# Mutating a minibinder against a Zixibacteria GIY-YIG domain-containing protein

The target was a GIY-YIG domain-containing protein from unclassified candidate division Zixibacteria.

Target sequence: MPIHYPKHDFIDFYISTVPDKAGVYALWDETEIIFYGWTRDSIRGELYNHKHGRHGSCTRAAVYFNYQPTLFPDYKYRELIREFESEHNRPPRCHES

Starting binder sequence: NEFIYKQVQKVIAKLKEFYNSLSPEEQKEFVADTKKAVAEAQKKLAAAKTPEEREAVAKEFLLEGDFDLSKLEGVDLERMMNNFIEELRKNFLQ

Folding the sequences together gives this model.
């Protein structure tokens, strides 16, 4: 099941509204998901890390994000990756490097 | 209720398969995460003062447990949350 929470512009203002909770998140360019991430600690913290380039330039260039607080983030992340790979026959493009 | 049990068992079966694929160290982390999630959920439920607040707590917990809420129209969500917690304890927290 995909992340069905609304997409938001990938800017500090919207990231600041994200809960300090465990879960999964997706980063997007204009047309598709470019990265799935997960955290046991803080979705907000990881989104800030991506926005400020701490996870490299590919995800820093994201335009939108969405997220889902999740009890089992590693489990959900693996499902999201599996579903994306089944649909596209490749991982999201920021995972390829 | 048979519907609640069936839905909870589907999620539990997927979690058991995932759990069994993990290393012993990862399994310890899964158990710790599950203990924390259950404790937080029960704390929120105990703090809820109205039936509406309890339903909201249950809805949030079930959504975070990756249940498809669109299939849960008319379901007693608090009962389902409690059944899910019981199954998590039985299968992972013994």
């Amino acid at each position: 099941m995909p992340i069905h929470y609304p997409k938001h512009d990938f800017i500090d203002f919207y990231i600041s509204t994200v809960p300090d909770k465990a879960g999964v998140y997706a980063l997007w360019d204009e047309t598709e998901i470019i990265f799935y991430g997960w955290t046991r600690d803080s979705i907000r913290g990881e989104l800030y890390n991506h926005k400020h380039g701490r996870h490299g330039s590919c995800t820093r260039a994201a335009v939108y994000f969405n997220y889902q607080p999740t009890l089992f983030p590693d489990y959900k992340y693996r499902e999201l990756i599996r579903e994306f790979e089944s649909e596209h026959n490749r991982p999201p493009r920021c995972h390829e490097s | 209720n048979e519907f609640i049990y069936k839905q909870v068992q589907k999620v539990i079966a997927k979690l058991k398969e995932f759990y069994n694929s993990l290393s012993p160290e990862e399994q310890k982390e899964f158990v710790a995460d599950t203990k924390k999630a259950v404790a937080e959920a029960q704390k929120k439920l105990a703090a809820a003062k109205t039936p509406e607040e309890r339903e909201a707590v249950a809805k949030e917990f079930l959504l975070e447990g990756d249940f498809d809420l669109s299939k849960l129209e008319g379901v007693d969500l608090e009962r389902m949350m409690n059944n899910f917690i019981e199954e998590l304890r039985k299968n992972f927290l013994q």

Nothing was measured at the bench; all structures and effects on binding are computer predictions.

## Lys14 to Arg

By the model's reckoning, the Lys14 to Arg variant was a weaker binder than the starting design, which remained the reference. Lys14, in the binder's first helix, had rested against target Tyr75. Arginine keeps the charge, but its broad tip may fit less well there. The variant could not be placed reliably, leaving its contacts unknown.

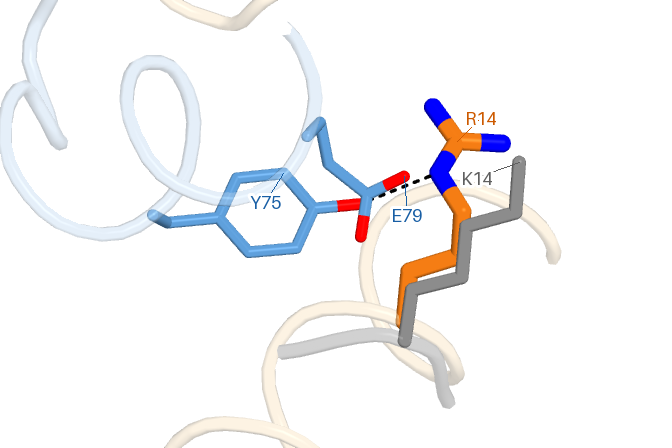
Lys14 to Arg near target Tyr75 and Glu79, with the old side chain gray, the new one orange and target residues blue. The close-ups each come from a single predicted structure, whose polar contacts are dashed; the text follows the consensus of the predictions, so the two can differ.

## Glu64 to Gln, Met81 to Ala and Arg89 to Gln

With these mutations, the binder was predicted to grip the target worse, and its position became uncertain. Glu64, in helix 3, had formed a salt bridge with target Lys21, lain against Pro69, Thr70 and Leu71, and hydrogen-bonded to Leu71 backbone to backbone. The other two residues, in helix 4, had no steady target contact, so the lost charge at 64 was the likeliest cause.

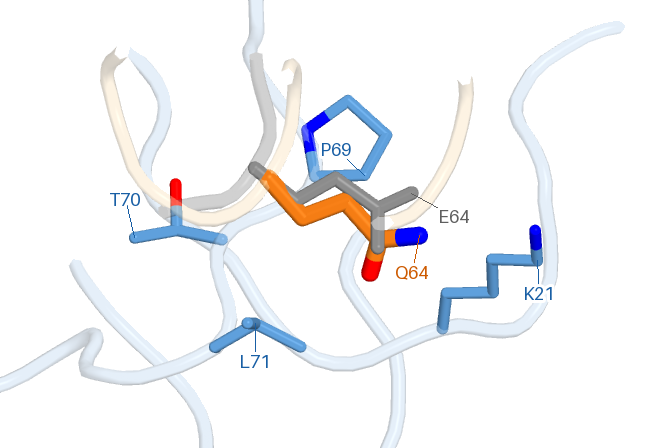
Glu64 to Gln beside target Lys21, Pro69, Thr70 and Leu71.

## Leu15 to Trp, Thr34 to Asp and Phe61 to Glu

This form performed far worse than the reference in the model, with no dependable placement. Leu15 had nestled against target Phe72 and Tyr75, Thr34 in helix 2 had grazed Phe72, and Phe61 in helix 3 had covered Leu71. Extra bulk and new charges probably suited this hydrophobic patch poorly, though their effects could not be separated.

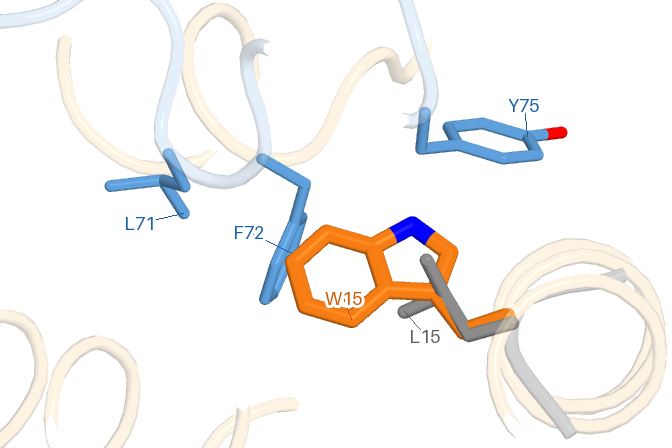
Leu15 to Trp, laid onto the earlier design's pose, with target Leu71, Phe72 and Tyr75.

## Thr34 to Leu and Glu64 to Asn

The model judged this variant a weaker binder than the reference and left its orientation unsettled. Leucine enlarged the side chain beside target Phe72, while asparagine, short and neutral, could not reproduce the salt bridge to target Lys21. Either could have been responsible.

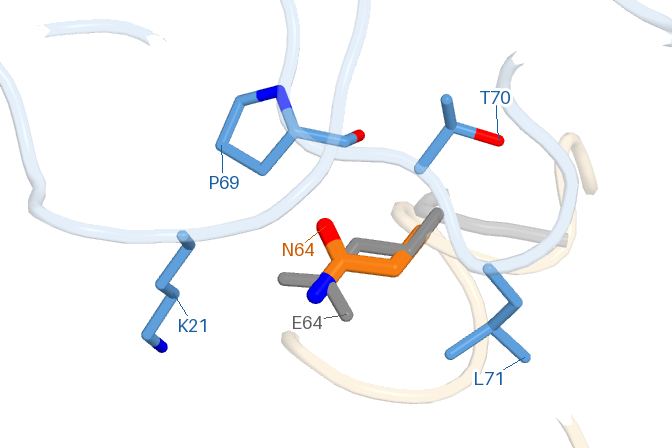
Glu64 to Asn near target Lys21, Pro69, Thr70 and Leu71.

## Ser21 to Arg, Leu63 to Arg and Glu64 to Gln

With these mutations, the predicted grip was worse, and no trustworthy complex emerged. Binder Ser21, in helix 1, had brushed target Arg78, so arginine there might be repelled. Leu63, in helix 3, had leaned on target Tyr5. Glu64 again lost its charge, a plausible but unisolated cause.

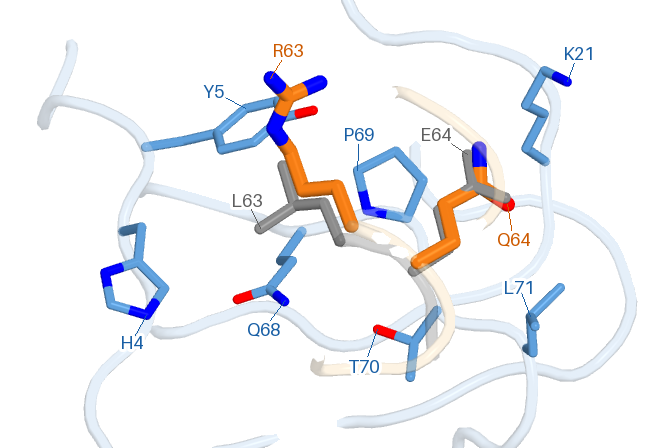
Glu64 to Gln and Leu63 to Arg near target His4, Tyr5, Lys21 and Gln68 through Leu71.

## Leu63 to Ile

The Leu63 to Ile form performed on a par with the reference in the model and was not kept. Isoleucine gave up leucine's contact with target Tyr5 and only skimmed Gln68, suggesting that this hydrophobic contact contributed little.

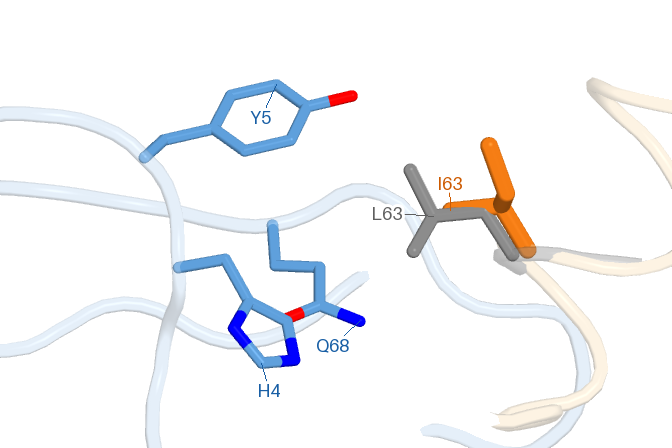
Leu63 to Ile with target His4, Tyr5 and Gln68.

## Ser21 to Ile

By the model's reckoning, the Ser21 to Ile variant was a weaker binder than the reference, with an uncertain position. Serine's light touch on target Arg78 hardly explained this. Together with the earlier arginine variant, it hinted that a small side chain suits this spot.

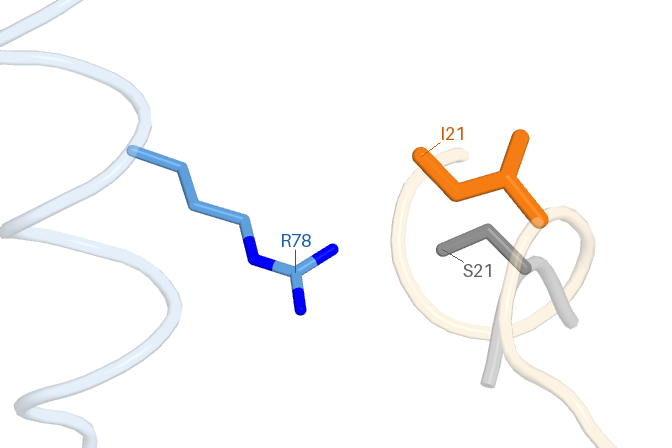
Ser21 to Ile beside target Arg78.

## Phe18 to Leu

With Phe18 to Leu, the binder was predicted to grip worse and could not be placed with confidence. The Phe18 ring, in helix 1, had lain against target Asp74, Tyr75 and Arg78. Leucine is hydrophobic too, but probably lacked the broad, flat face needed to cover that helical surface.

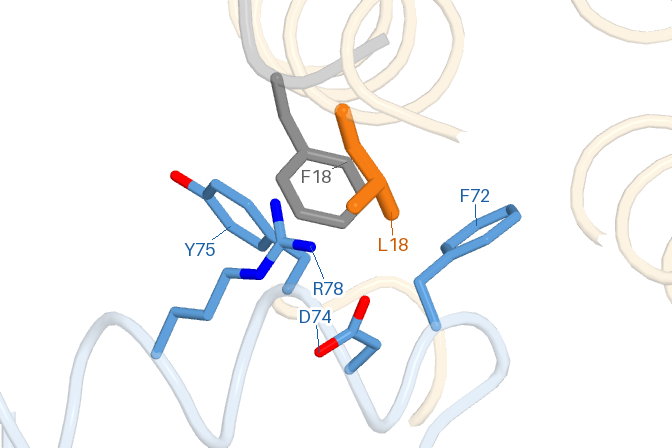
Phe18 to Leu with target Phe72, Asp74, Tyr75 and Arg78.

## Phe61 to Met and Glu64 to Lys

This form performed far worse than the reference in the prediction, without a credible binding position. Methionine removed the ring that had covered target Leu71, and lysine put a positive charge where glutamate had paired with target Lys21. Repulsion seemed likely, although the lost ring may also have mattered.

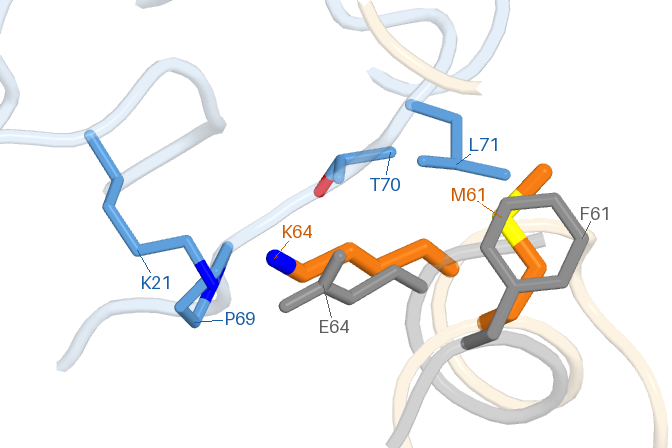
Glu64 to Lys and Phe61 to Met, laid onto the earlier design's pose, near target Lys21, Pro69, Thr70 and Leu71.

## Leu15 to Asp

The model made the Leu15 to Asp variant a far weaker binder than the reference and could not settle its placement. Leucine had sat against the rings of target Phe72 and Tyr75. Aspartate offers little nonpolar surface, and burying its charge is costly, which probably explained the drop.

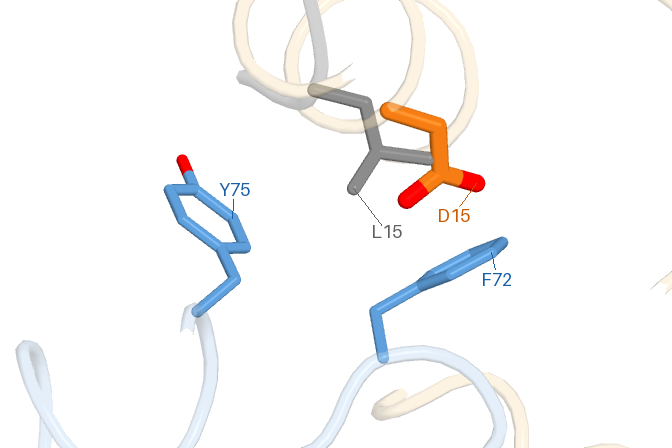
Leu15 to Asp beside target Phe72 and Tyr75.

## Phe18 to Trp, Glu29 to Asn and Leu63 to Glu

With these mutations, the binder was predicted to grip better, and it became the reference. Trp18 kept contact with target Asp74 and Tyr75, though not Arg78. Asn29, in helix 2, lost glutamate's salt bridge and only grazed target Arg40, while Glu63 lightly touched target Tyr5 and Gln68. These thinner contacts did not explain the gain. Tryptophan's larger ring may have helped, but no mutation was tested alone.

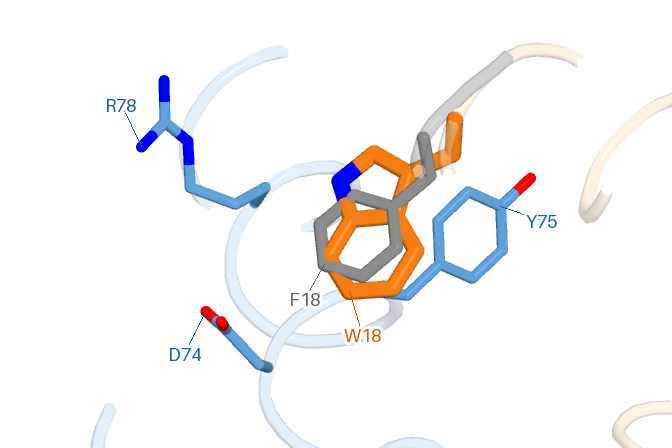
Phe18 to Trp with target Asp74, Tyr75 and Arg78.

## Phe30 to Met, Lys44 to Trp and Gly65 to Tyr

In the model, this form performed far worse than the new reference and had no reliable position. In helix 2, Phe30 had pressed against target Phe72, and Lys44 had sat near the like-charged target Lys21. Gly65, in helix 3, had just reached target Leu71. Any relief from repulsion was perhaps outweighed by the lost phenylalanine ring or by crowding from the bulky replacements.

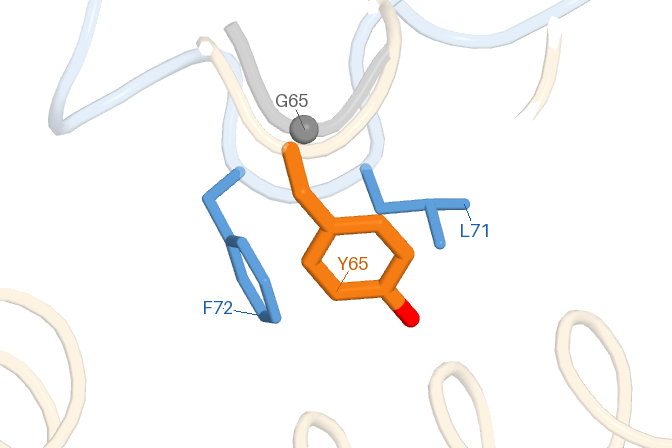
Gly65 to Tyr near target Leu71 and Phe72.

## Thr34 to Lys, Glu63 to Phe and Asp66 to Arg

By the model's reckoning, this variant was a far weaker binder than the reference, its placement doubtful. Asp66, in a binder loop, had hydrogen-bonded to target Gln68 and formed a salt bridge with Lys76, despite lying near target Glu79. Arginine could not keep that bridge. Lysine beside target Phe72 and phenylalanine near Tyr5 may also have contributed.

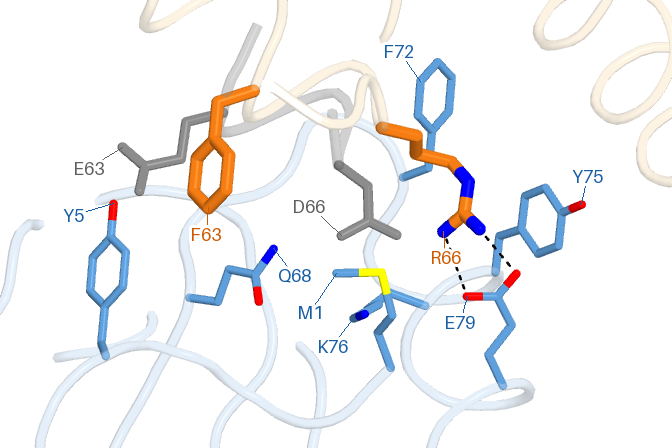
Asp66 to Arg and Glu63 to Phe among target Met1, Tyr5, Gln68, Phe72, Tyr75, Lys76 and Glu79.

## Gln42 to Glu

With Gln42 to Glu, the predicted grip was better, and this variant became the reference. Neither side chain at this helix 2 position touched the target steadily, so contacts offered no explanation. An effect on the helix or on overall charge was possible.

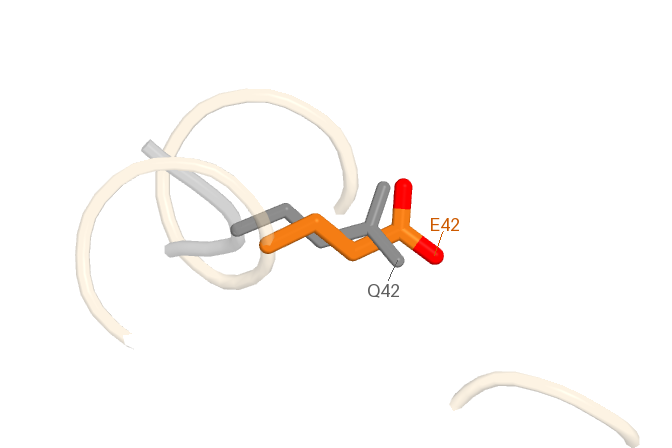
Gln42 to Glu, with no target residue close enough to draw.

## Asp66 to Glu and Phe84 to Leu

This form performed worse than the reference in the model. Glu66 kept the salt bridge to target Lys76 but lost the close fit against it and the hydrogen bond to Gln68, perhaps because it was too long. In helix 4, Leu84 lost phenylalanine's light contact with target Leu71 and Phe72, although binder Leu88 now met Phe72. Either mutation could have caused the decline.

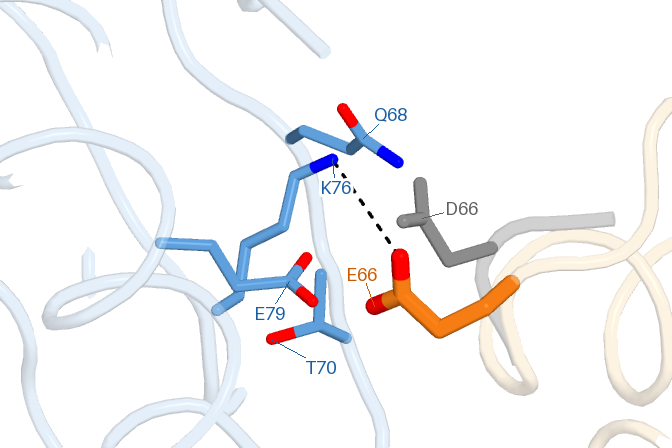
Asp66 to Glu with target Gln68, Thr70, Lys76 and Glu79.

## Phe84 to Tyr

The model rated the Phe84 to Tyr variant a stronger binder than the reference, which it replaced. Tyrosine still only brushed target Leu71 and Phe72. Elsewhere, binder Asp33 settled against target Phe72, while nearing the like-charged Asp74, and binder Lys36 hydrogen-bonded to the backbone of target Arg40. The added hydroxyl may have acted indirectly, by shifting the fit of helix 2.

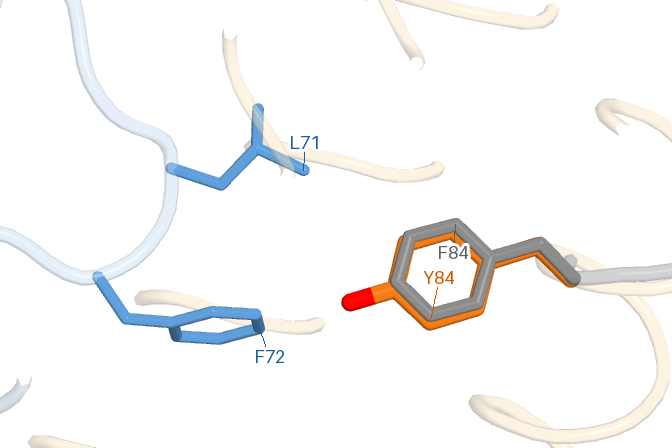
Phe84 to Tyr beside target Leu71 and Phe72.

## Arg79 to Glu and Met81 to Ala

With these mutations, the binder was predicted to grip better, and both were kept. Neither helix 4 position had steady target contact before or after, leaving the gain unexplained. The presence of Met81 to Ala here supported the suspicion that its earlier variant had suffered from losing Glu64.

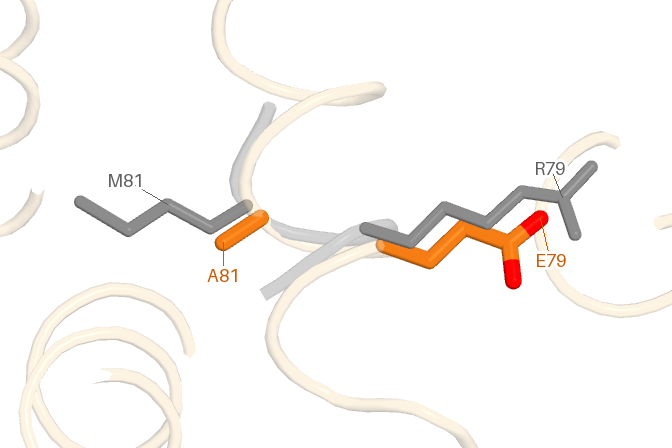
Arg79 to Glu and Met81 to Ala, with no target residue close enough to draw.

## The final design

The best design carried Phe18 to Trp, Glu29 to Asn, Gln42 to Glu, Leu63 to Glu, Arg79 to Glu, Met81 to Ala and Phe84 to Tyr. It was predicted to bind far better than the start, with a confidently modelled interface.

Final binder sequence: NEFIYKQVQKVIAKLKEWYNSLSPEEQKNFVADTKKAVAEAEKKLAAAKTPEEREAVAKEFLEEGDFDLSKLEGVDLEEMANNYIEELRKNFLQ

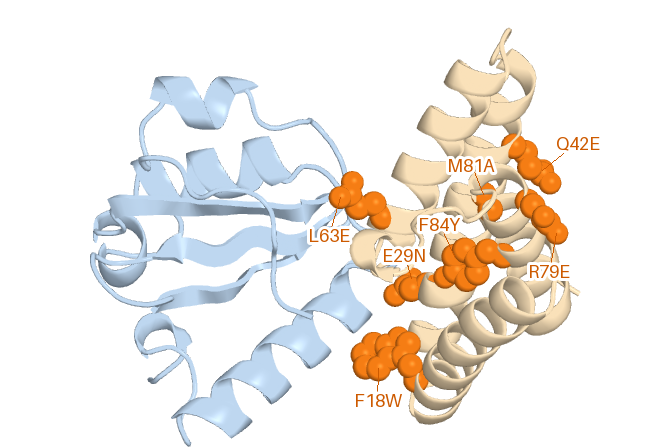
The final complex, with the target pale blue, the binder pale orange and side chains that differ from the start as orange spheres.

## What this target wants from a binder

The predictions favored nonpolar cover for target Leu71, Phe72 and Tyr75. In the final binder, Ala37 and Phe61 met Leu71, while Leu15, Phe30 and Leu88 met Phe72. Leu15 also touched Tyr75, as did Trp18, which reached target Asp74 and Arg78 too. Leucine was favored at binder position 15, a large aromatic ring at 18 and tyrosine at 84.

Around that patch, the predictions favored acidic side chains facing the target's basic ones: Glu60 and Glu64 with Lys21, Asp66 with Lys76, and Asp33 with Arg40. Glu64 also supplied the backbone hydrogen bond to target Leu71. Position 63 tolerated either a branched hydrophobic residue or glutamate, which in the final model hydrogen-bonded to target His4 and Tyr5.

The clearest things to avoid, from single mutations, were aspartate at binder position 15, leucine at 18, arginine at 14 and isoleucine at 21. Every variant that altered Phe30, Thr34, Phe61, Glu64, Gly65 or Asp66 was also predicted to bind worse, but those changes always came with others, so the case for keeping each is less direct.